# Tuning a minibinder against a DUF2158 protein

The target is a DUF2158 domain-containing protein from Hyphomicrobiales, possibly a single domain of it, and the binder is an 89-residue helical minibinder. Every structure and binding verdict here comes from computation rather than experiment.

Target sequence: MTYRTGDHVKHIPSGEEWVVAWCDGDDLAWCGWPDGMARTSDCRLVKRASDDEHMRAVFEVSKSDGPRGAKVRRMYPEVAARAAKEGE

Starting design: MKEIIEKLYEEVKEAAKKGPKAAKKVLKKYDKKYPDSKDIKNVIVAFFNAVFVKRSKNAEEKLKDYVADLNLSPELKKFVLDLAKRLLQ

Backbone model:
């Protein structure tokens, strides 16, 4: 039902497989081009991220520029703070 | 810069009549044509979302929020948002 950062999903309308960057219930973003949104109801789960894969993906996405990174930083502020500190 | 953005808008608008895949191809073309332009990359994101979130109940509000997160000057944000809103129609 709800996806999380690092999950692999198939976006049915495009036929593409994506790695989820964030999911807030109704919408998700992915780690591919371009930095955009899609509806969660248009996707299916391909592979659930482990807890370690999830946290690594959150850490990496939180460092990216643009709306995808901004959203992840808002959703995971403690991880974002750690990522900012390590980039110093 | 505005001239390039207007041309991109016109091409995306025309391509979107054929479908969202055609619009995406135009966006990829411009991404490759201007690989070093952060402004063009942000415009591509705005126009992509406009094409793909239309028909959503809150499409205009979602688009406005997404554009607000883009790394563009305030002047360019306003210009790009106005064009992107036209793509929702």
């Amino acid at each position: 039902m709800t996806y999380r950062t690092g999950d692999h999903v198939k976006h049915i309308p495009s036929g593409e497989e994506w790695v989820v960057a964030w999911c807030d219930g109704d919408d998700l973003a992915w780690c591919g081009w371009p930095d955009g949104m899609a509806r969660t109801s248009d996707c299916r789960l391909v592979k659930r991220a482990s807890d370690d894969e999830h946290m690594r993906a959150v850490f990496e996405v939180s460092k990216s520029d643009g709306p995808r990174g901004a959203k992840v930083r808002r959703m995971y502020p403690e991880v974002a703070a750690r990522a900012a500190k390590e980039g110093e | 810069m505005k001239e390039i953005i207007e041309k991109l808008y016109e091409e995306v608008k025309e391509a979107a009549k054929k479908g969202p895949k055609a619009a995406k191809k135009v966006l990829k073309k411009y991404d490759k044509k201007y690989p070093d332009s952060k402004d063009i990359k942000n415009v591509i994101v705005a126009f992509f979302n406009a094409v793909f979130v239309k028909r959503s109940k809150n499409a205009e509000e979602k688009l406005k929020d997404y554009v607000a997160d883009l790394n563009l000057s305030p002047e360019l944000k306003k210009f790009v948002l106005d064009l992107a809103k036209r793509l929702l129609q």

The starting design sits around the target's W33–M37 loop. Binder helix 2 leans on W33 and reaches the target's E16, helix 3 lies along the loop, and helix 4 spans from it to the target's P67 and R74. Each step mutates the parent, the best design so far. Mutations always name binder residues.

## Along the central loop

Step 1 is V45K/N49Y/Y66F. In the parent, V45 rests against the target's D35, N49 hydrogen-bonds to the M37 backbone, and Y66 hydrogen-bonds to D35 while covering G36, M37 and P67. The variant is predicted to bind less strongly than the parent. It has no reliable placement on the target. Added bulk and the missing tyrosine hydroxyl are both plausible causes.

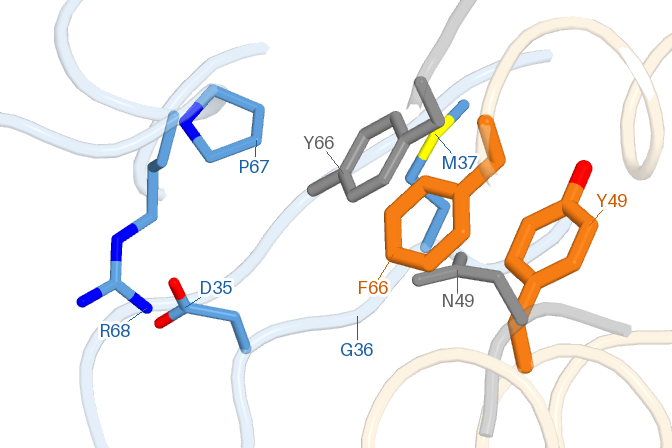
Y66F and N49Y near target D35, G36, M37 and P67, with old side chains gray, new ones orange and target residues blue. These views use one predicted model apiece and draw its polar contacts as dashes; the text goes by what most predictions agree on, which may be fewer bonds.

Step 2, K28L/F48L, changes a lysine lying against the target's W33 and a ring touching W30, P34 and G36. Computationally, this binder performs comparably to the parent, which stays. L28 meets P34, and L48 keeps W30 and P34, while contacts around W33 reshuffle. Position 48 apparently does not require an aromatic ring.

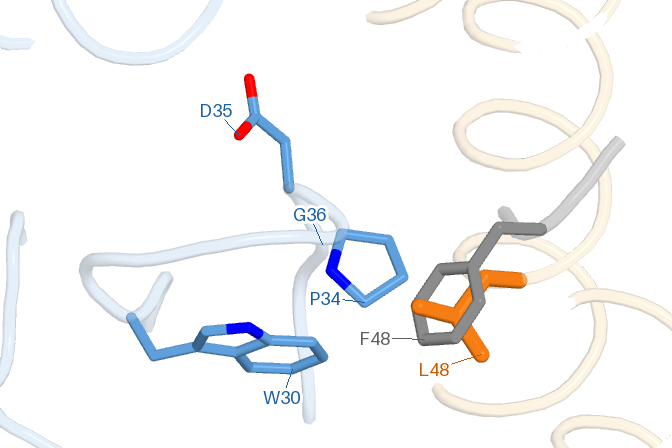
F48L beside target W30, P34, D35 and G36.

Step 3, F48E/N49Y, replaces that same ring along with the asparagine bonded to the target's M37 backbone. According to the prediction, the variant binds worse than the parent. Its pose is uncertain. Glutamate may be unwelcome near the target's acidic E16 and D35, or tyrosine may crowd the loop.

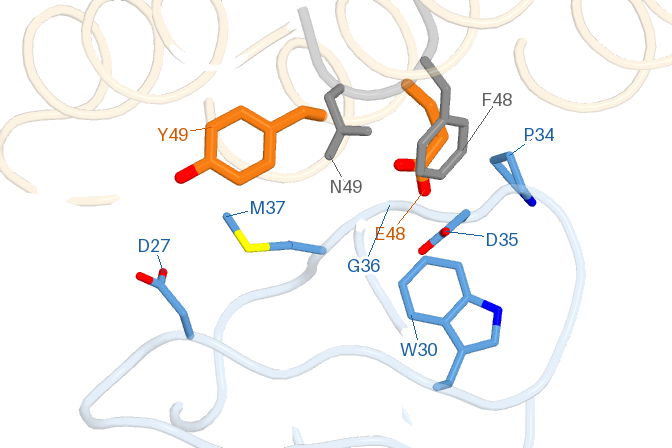
F48E and N49Y with target W30, P34, D35, G36 and M37.

## Helix 2 and its neighbors

Step 4 is K24H/L27R/D69F. Binder K24 forms a salt bridge with the target's E16 and, like L27, touches W33; D69 lies against P67 and pairs with R74. The combination likely disfavors complex formation. No dependable pose emerges, perhaps because salt bridges on both flanks are removed together.

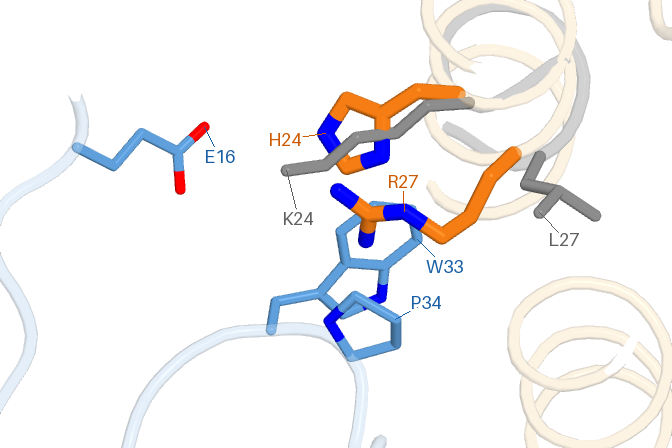
K24H and L27R, laid onto the earlier design's pose, near target E16, W33 and P34.

Step 5, K24M/F48K, alters the partner of the target's E16 and the ring over W30 and P34. In the model, the pair seems inconsequential for binding, and the parent stays. M24 only grazes E16, but K48 takes over the salt bridge, lies against W30 and P34, and hydrogen-bonds to the P34 backbone. This suggests that the positive charge can come from either helix.

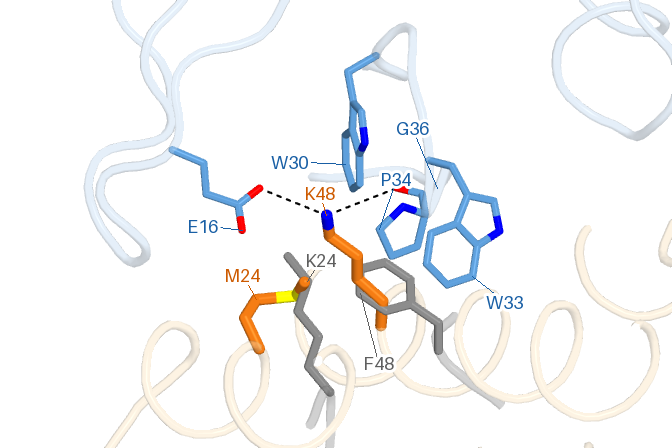
F48K and K24M among target E16, W30, W33 and P34.

Step 6, K24L/D31M, replaces the lysine paired with the target's E16 and an aspartate hydrogen-bonded to W33. The variant behaves as a compromised binder in the prediction. It finds no settled position. Neither new side chain can reproduce the old polar interaction, and this time no substitute charge is supplied, which may explain the result.

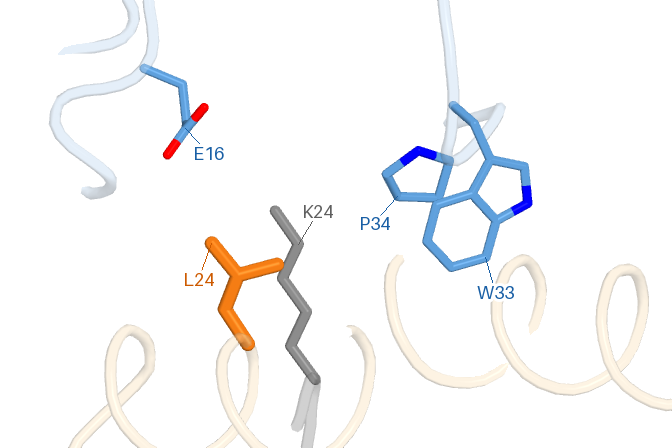
K24L near target E16, W33 and P34.

## Helices 3 and 4

Step 7 is V53K/L70E. Binder V53 just brushes the target's M37, and L70 rests on P67. Predicted binding is weaker than the parent's. The complex cannot be modelled with confidence; plausibly, charged groups suit these nonpolar neighbors poorly.

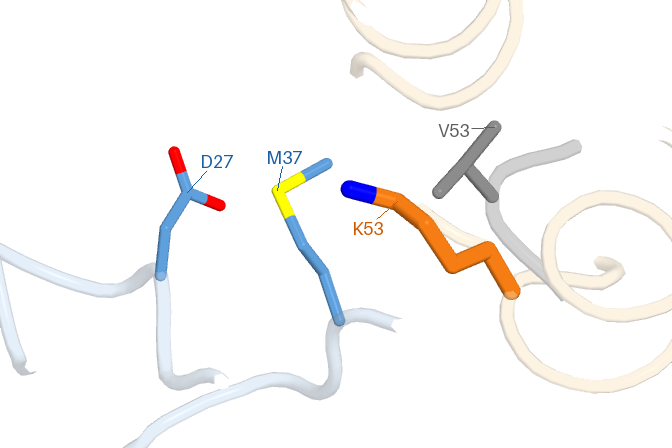
V53K near target D27 and M37.

Step 8, Y66F/D69L, removes the hydroxyl directed at the target's D35 and the carboxylate paired with R74. Computationally, the variant compares unfavorably with the parent. Its placement is again unclear. Hydrophobic surface probably cannot replace these polar interactions, though the two mutations cannot be judged separately.

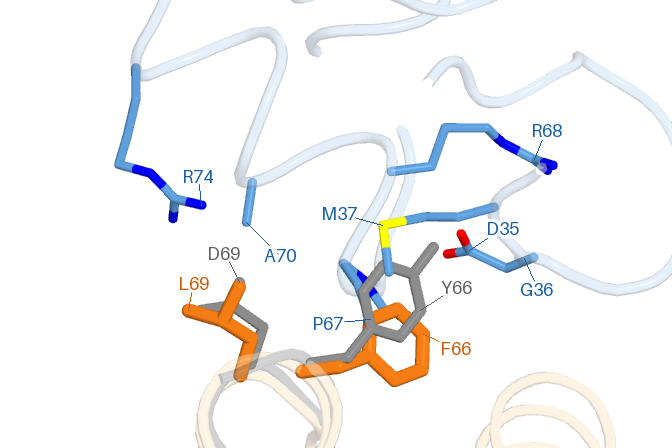
Y66F and D69L, laid onto the earlier design's pose, near target D35, M37, P67 and R74.

Step 9, I44Y/N49F, puts rings in place of an isoleucine touching the target's W33 and the asparagine bonded to the M37 backbone. The prediction has it binding worse than the parent. No trustworthy pose results. Every variant with an aromatic residue at 49 has fared badly, hinting at limited room, although each carries other mutations.

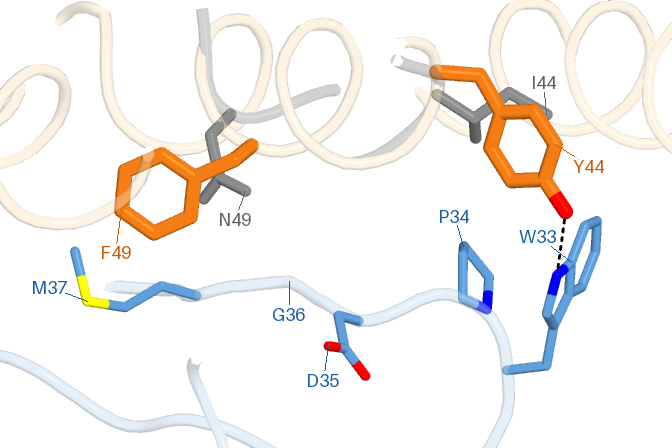
N49F and I44Y along target W33, P34, D35, G36 and M37.

## Both sides of the central loop

Step 10 is K24R/V45I. The lysine contacts the target's E16 and W33, and the valine touches D35. Together the mutations likely favor complex formation, by a large margin, and the variant becomes the parent. R24 keeps the salt bridge and adds a hydrogen bond to the W33 backbone, while I45 reaches P67 as well as D35. Binder D69 gains contact with A70, and Y66 loses its bond to the D35 backbone. Both mutations extend a side chain without changing its character, and either could be improving the fit.

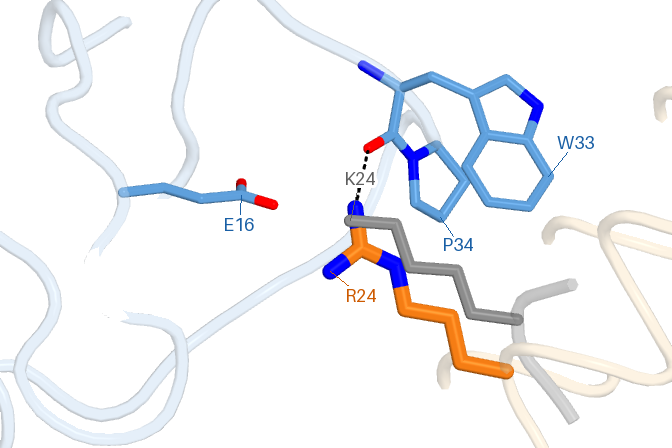
K24R beside target E16, W33 and P34.

Step 11, R24K/D69L, reverts the arginine bonded to the target's E16 and W33 and replaces the aspartate contacting P67, A70 and R74. The pair appears strongly unfavorable to modelled binding. The pose becomes unreliable. Lysine can still pair with E16, so suspicion falls on losing the R74 salt bridge, a feature shared with steps 4 and 8.

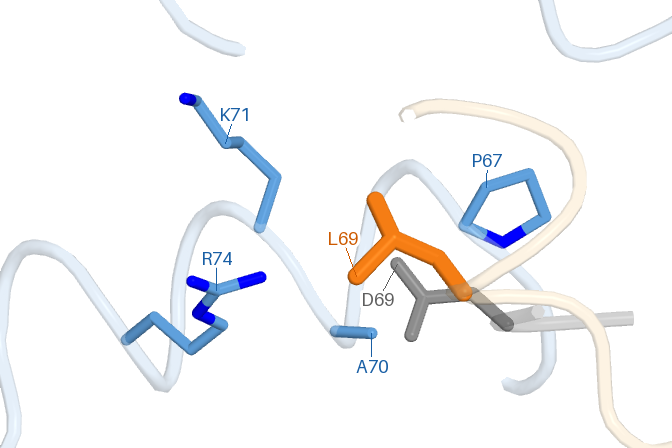
D69L near target P67, A70, K71 and R74.

Step 12 is F52W/Y66Q. Binder F52 lies over the target's M37, A38 and R39, while Y66 bonds to D35 and covers G36, M37 and P67. The variant behaves as a poorer binder in the computation. W52 touches H11 instead, Q66 keeps only M37, and D69 slips off P67 and A70. Glutamine is polar but probably cannot fill the space the ring occupied.

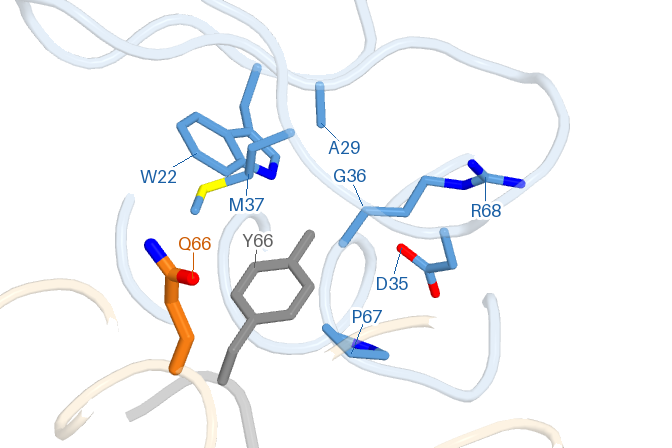
Y66Q among target W22, D35, G36, M37 and P67.

Step 13, F48N/N49S, shrinks the ring touching the target's W30, P34 and G36, and the asparagine now bonded to the D35 and M37 backbone. The variant is predicted to bind more strongly and becomes the parent. N48 hydrogen-bonds to the backbone of P34 and D35, while S49 keeps the M37 bond and nestles against G36 and M37. Binder K41 and I45 gain contact with W33, though R24 loses its bond there. Small polar side chains may let helix 3 fit the loop more closely while satisfying its exposed backbone.

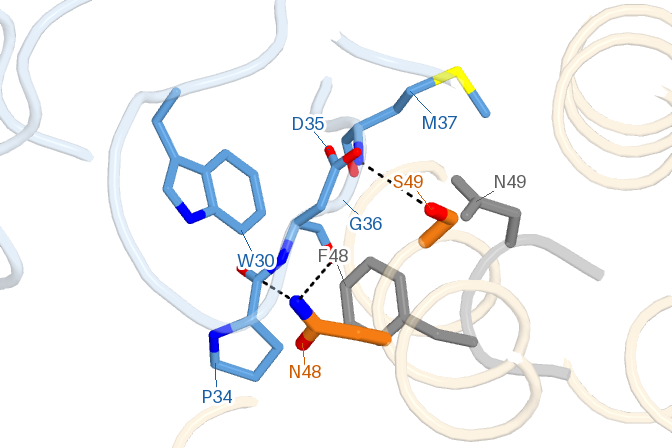
F48N and N49S against target W30, P34, D35, G36 and M37.

## The rim of the interface

Step 14 is P20E/R24G. Binder P20 skims the target's P13, and R24 lies along E16 in a salt bridge. Computationally, the variant binds far less well than the parent. E20 makes only glancing contacts, G24 makes no lasting ones, and N48 loses its bond to P34. The likely cost is removing E16's partner while adding negative charge nearby; glycine may also loosen the helix.

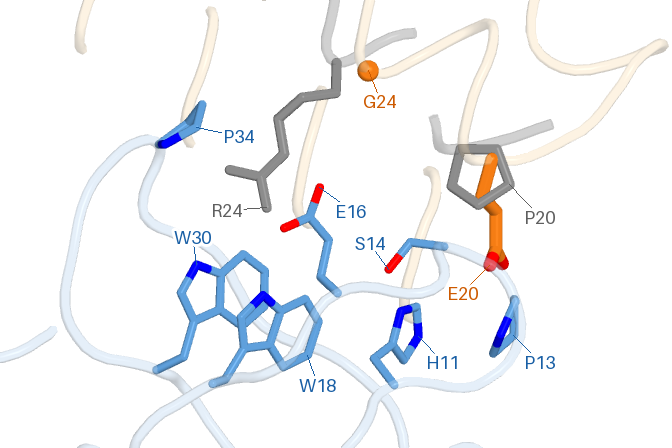
R24G and P20E near target H11, P13, S14 and E16.

Step 15 is R55L/Y66F. Binder R55 lies against the target's R39 and bonds to it through the backbone. Y66 now hydrogen-bonds to both W22 and D35 amid a broad patch reaching R68. According to the prediction, the variant binds far worse. L55 preserves the R39 contacts, whereas F66 retains only G36, M37 and P67. That points to the missing hydroxyl, although Y66F is never tested alone.

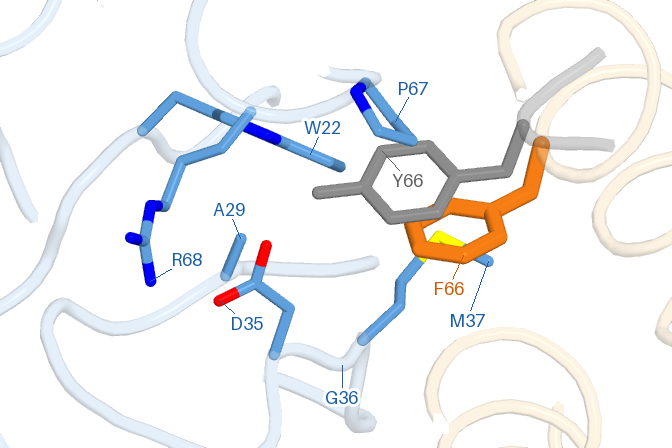
Y66F among target W22, D35, G36, M37, P67 and R68.

Step 16 is K28W/K54R/R55E. Binder K28 and K54 sit at the fringes of the target's P34 and R39, respectively, while R55 holds R39. The set likely disfavors complex formation strongly. W28 gains contact with W33 and P34, but R54 has no stable partner and E55 largely lets go of R39. Binder S56 and K62 lose their bonds to D27 and D24. Disturbing this binder loop may outweigh anything the tryptophan adds.

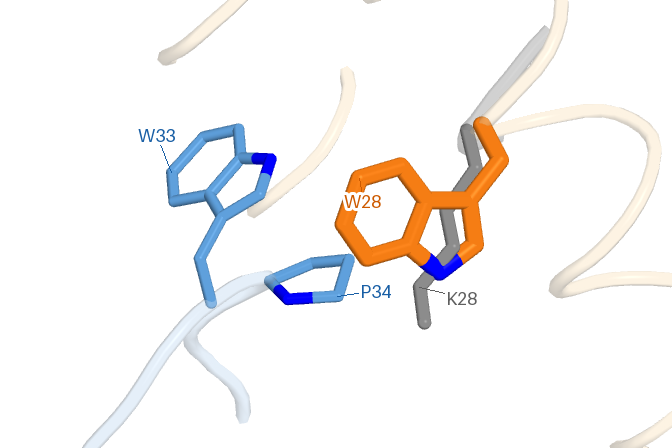
K28W beside target W33 and P34.

Step 17 is R24K/I40L/A68E. The arginine pairs with the target's E16, while I40 and A68 have no persistent contact with the target. The combination appears highly favorable to predicted binding and becomes the parent. K24 keeps the salt bridge and also touches P34, as does K28; S49 loses its bond to M37. L40 and E68 remain out of contact. These modest shifts do not explain so large a gain, but they show that lysine can serve at 24.

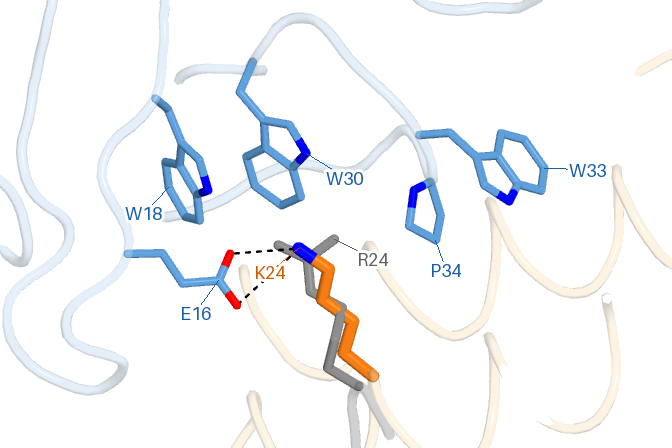
R24K near target E16, W18, W30, W33 and P34.

Step 18 is K21E/S56T. Binder K21 hovers near the target's S14 and E16, and S56 hydrogen-bonds to D27 and touches R39. The variant behaves as a severely compromised binder in the model. T56 keeps R39 but loses the D27 bond. E21 remains peripheral, yet K24 lies less closely against E16. Charge repulsion near E16 and the lost hydrogen bond could each contribute.

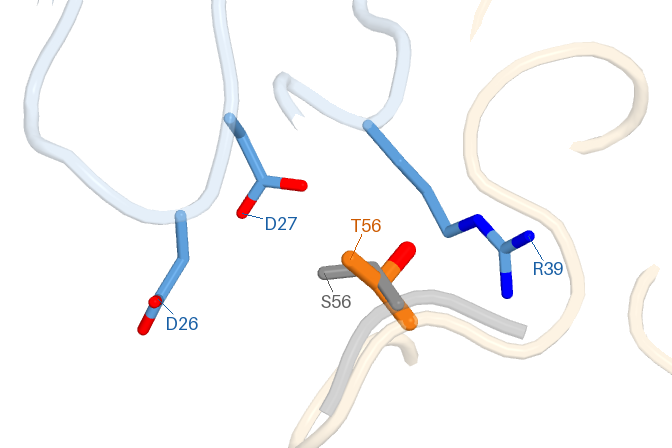
S56T near target D26, D27 and R39.

## The whole interface

The best design is the step 17 variant, predicted to bind far better than the start, with a confidently modelled interface. It carries I40L, V45I, F48N, N49S and A68E, with position 24 back to lysine.

Final design: MKEIIEKLYEEVKEAAKKGPKAAKKVLKKYDKKYPDSKDLKNVIIAFNSAVFVKRSKNAEEKLKDYVEDLNLSPELKKFVLDLAKRLLQ

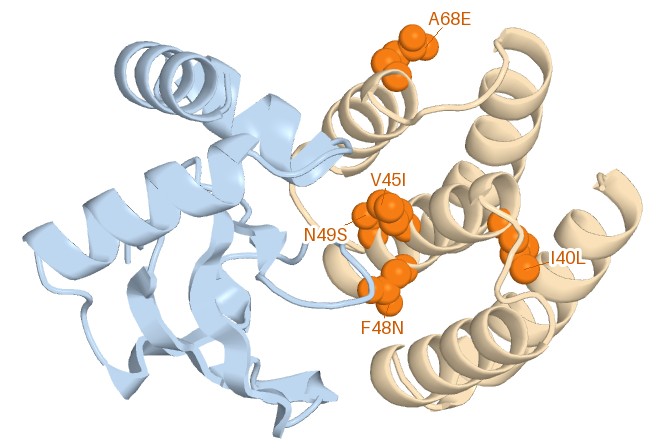
The final complex, with the target pale blue, the binder pale orange and side chains that differ from the start as orange spheres.

## What this target wants

The predictions favor a close fit around the target's W33–M37 loop. Binder D31 hydrogen-bonds to W33, and the aliphatic I44 and I45 lie against it. Asparagine at 48 and serine at 49 make a favorable small, polar pair, and F52 covers the target's H11, W18, W30 and A38. Tyrosine fares best at 66, its ring spanning the loop and P67 while its hydroxyl reaches W22 and D35.

Around this center, the models favor complementary polar groups: lysine or arginine at 24 for the target's E16, K62 for D24 and D27, S56 for D27, and aspartate at 69 for R74. Nonpolar V53 and L70 suit M37 and P67.

The predictions argue against aromatics at 49, replacing Y66, hydrophobic residues at 69, disrupting the 54–56 loop, and leaving E16 unpaired or placing acids near it. Because every step combines mutations, these preferences are inferences from patterns across variants.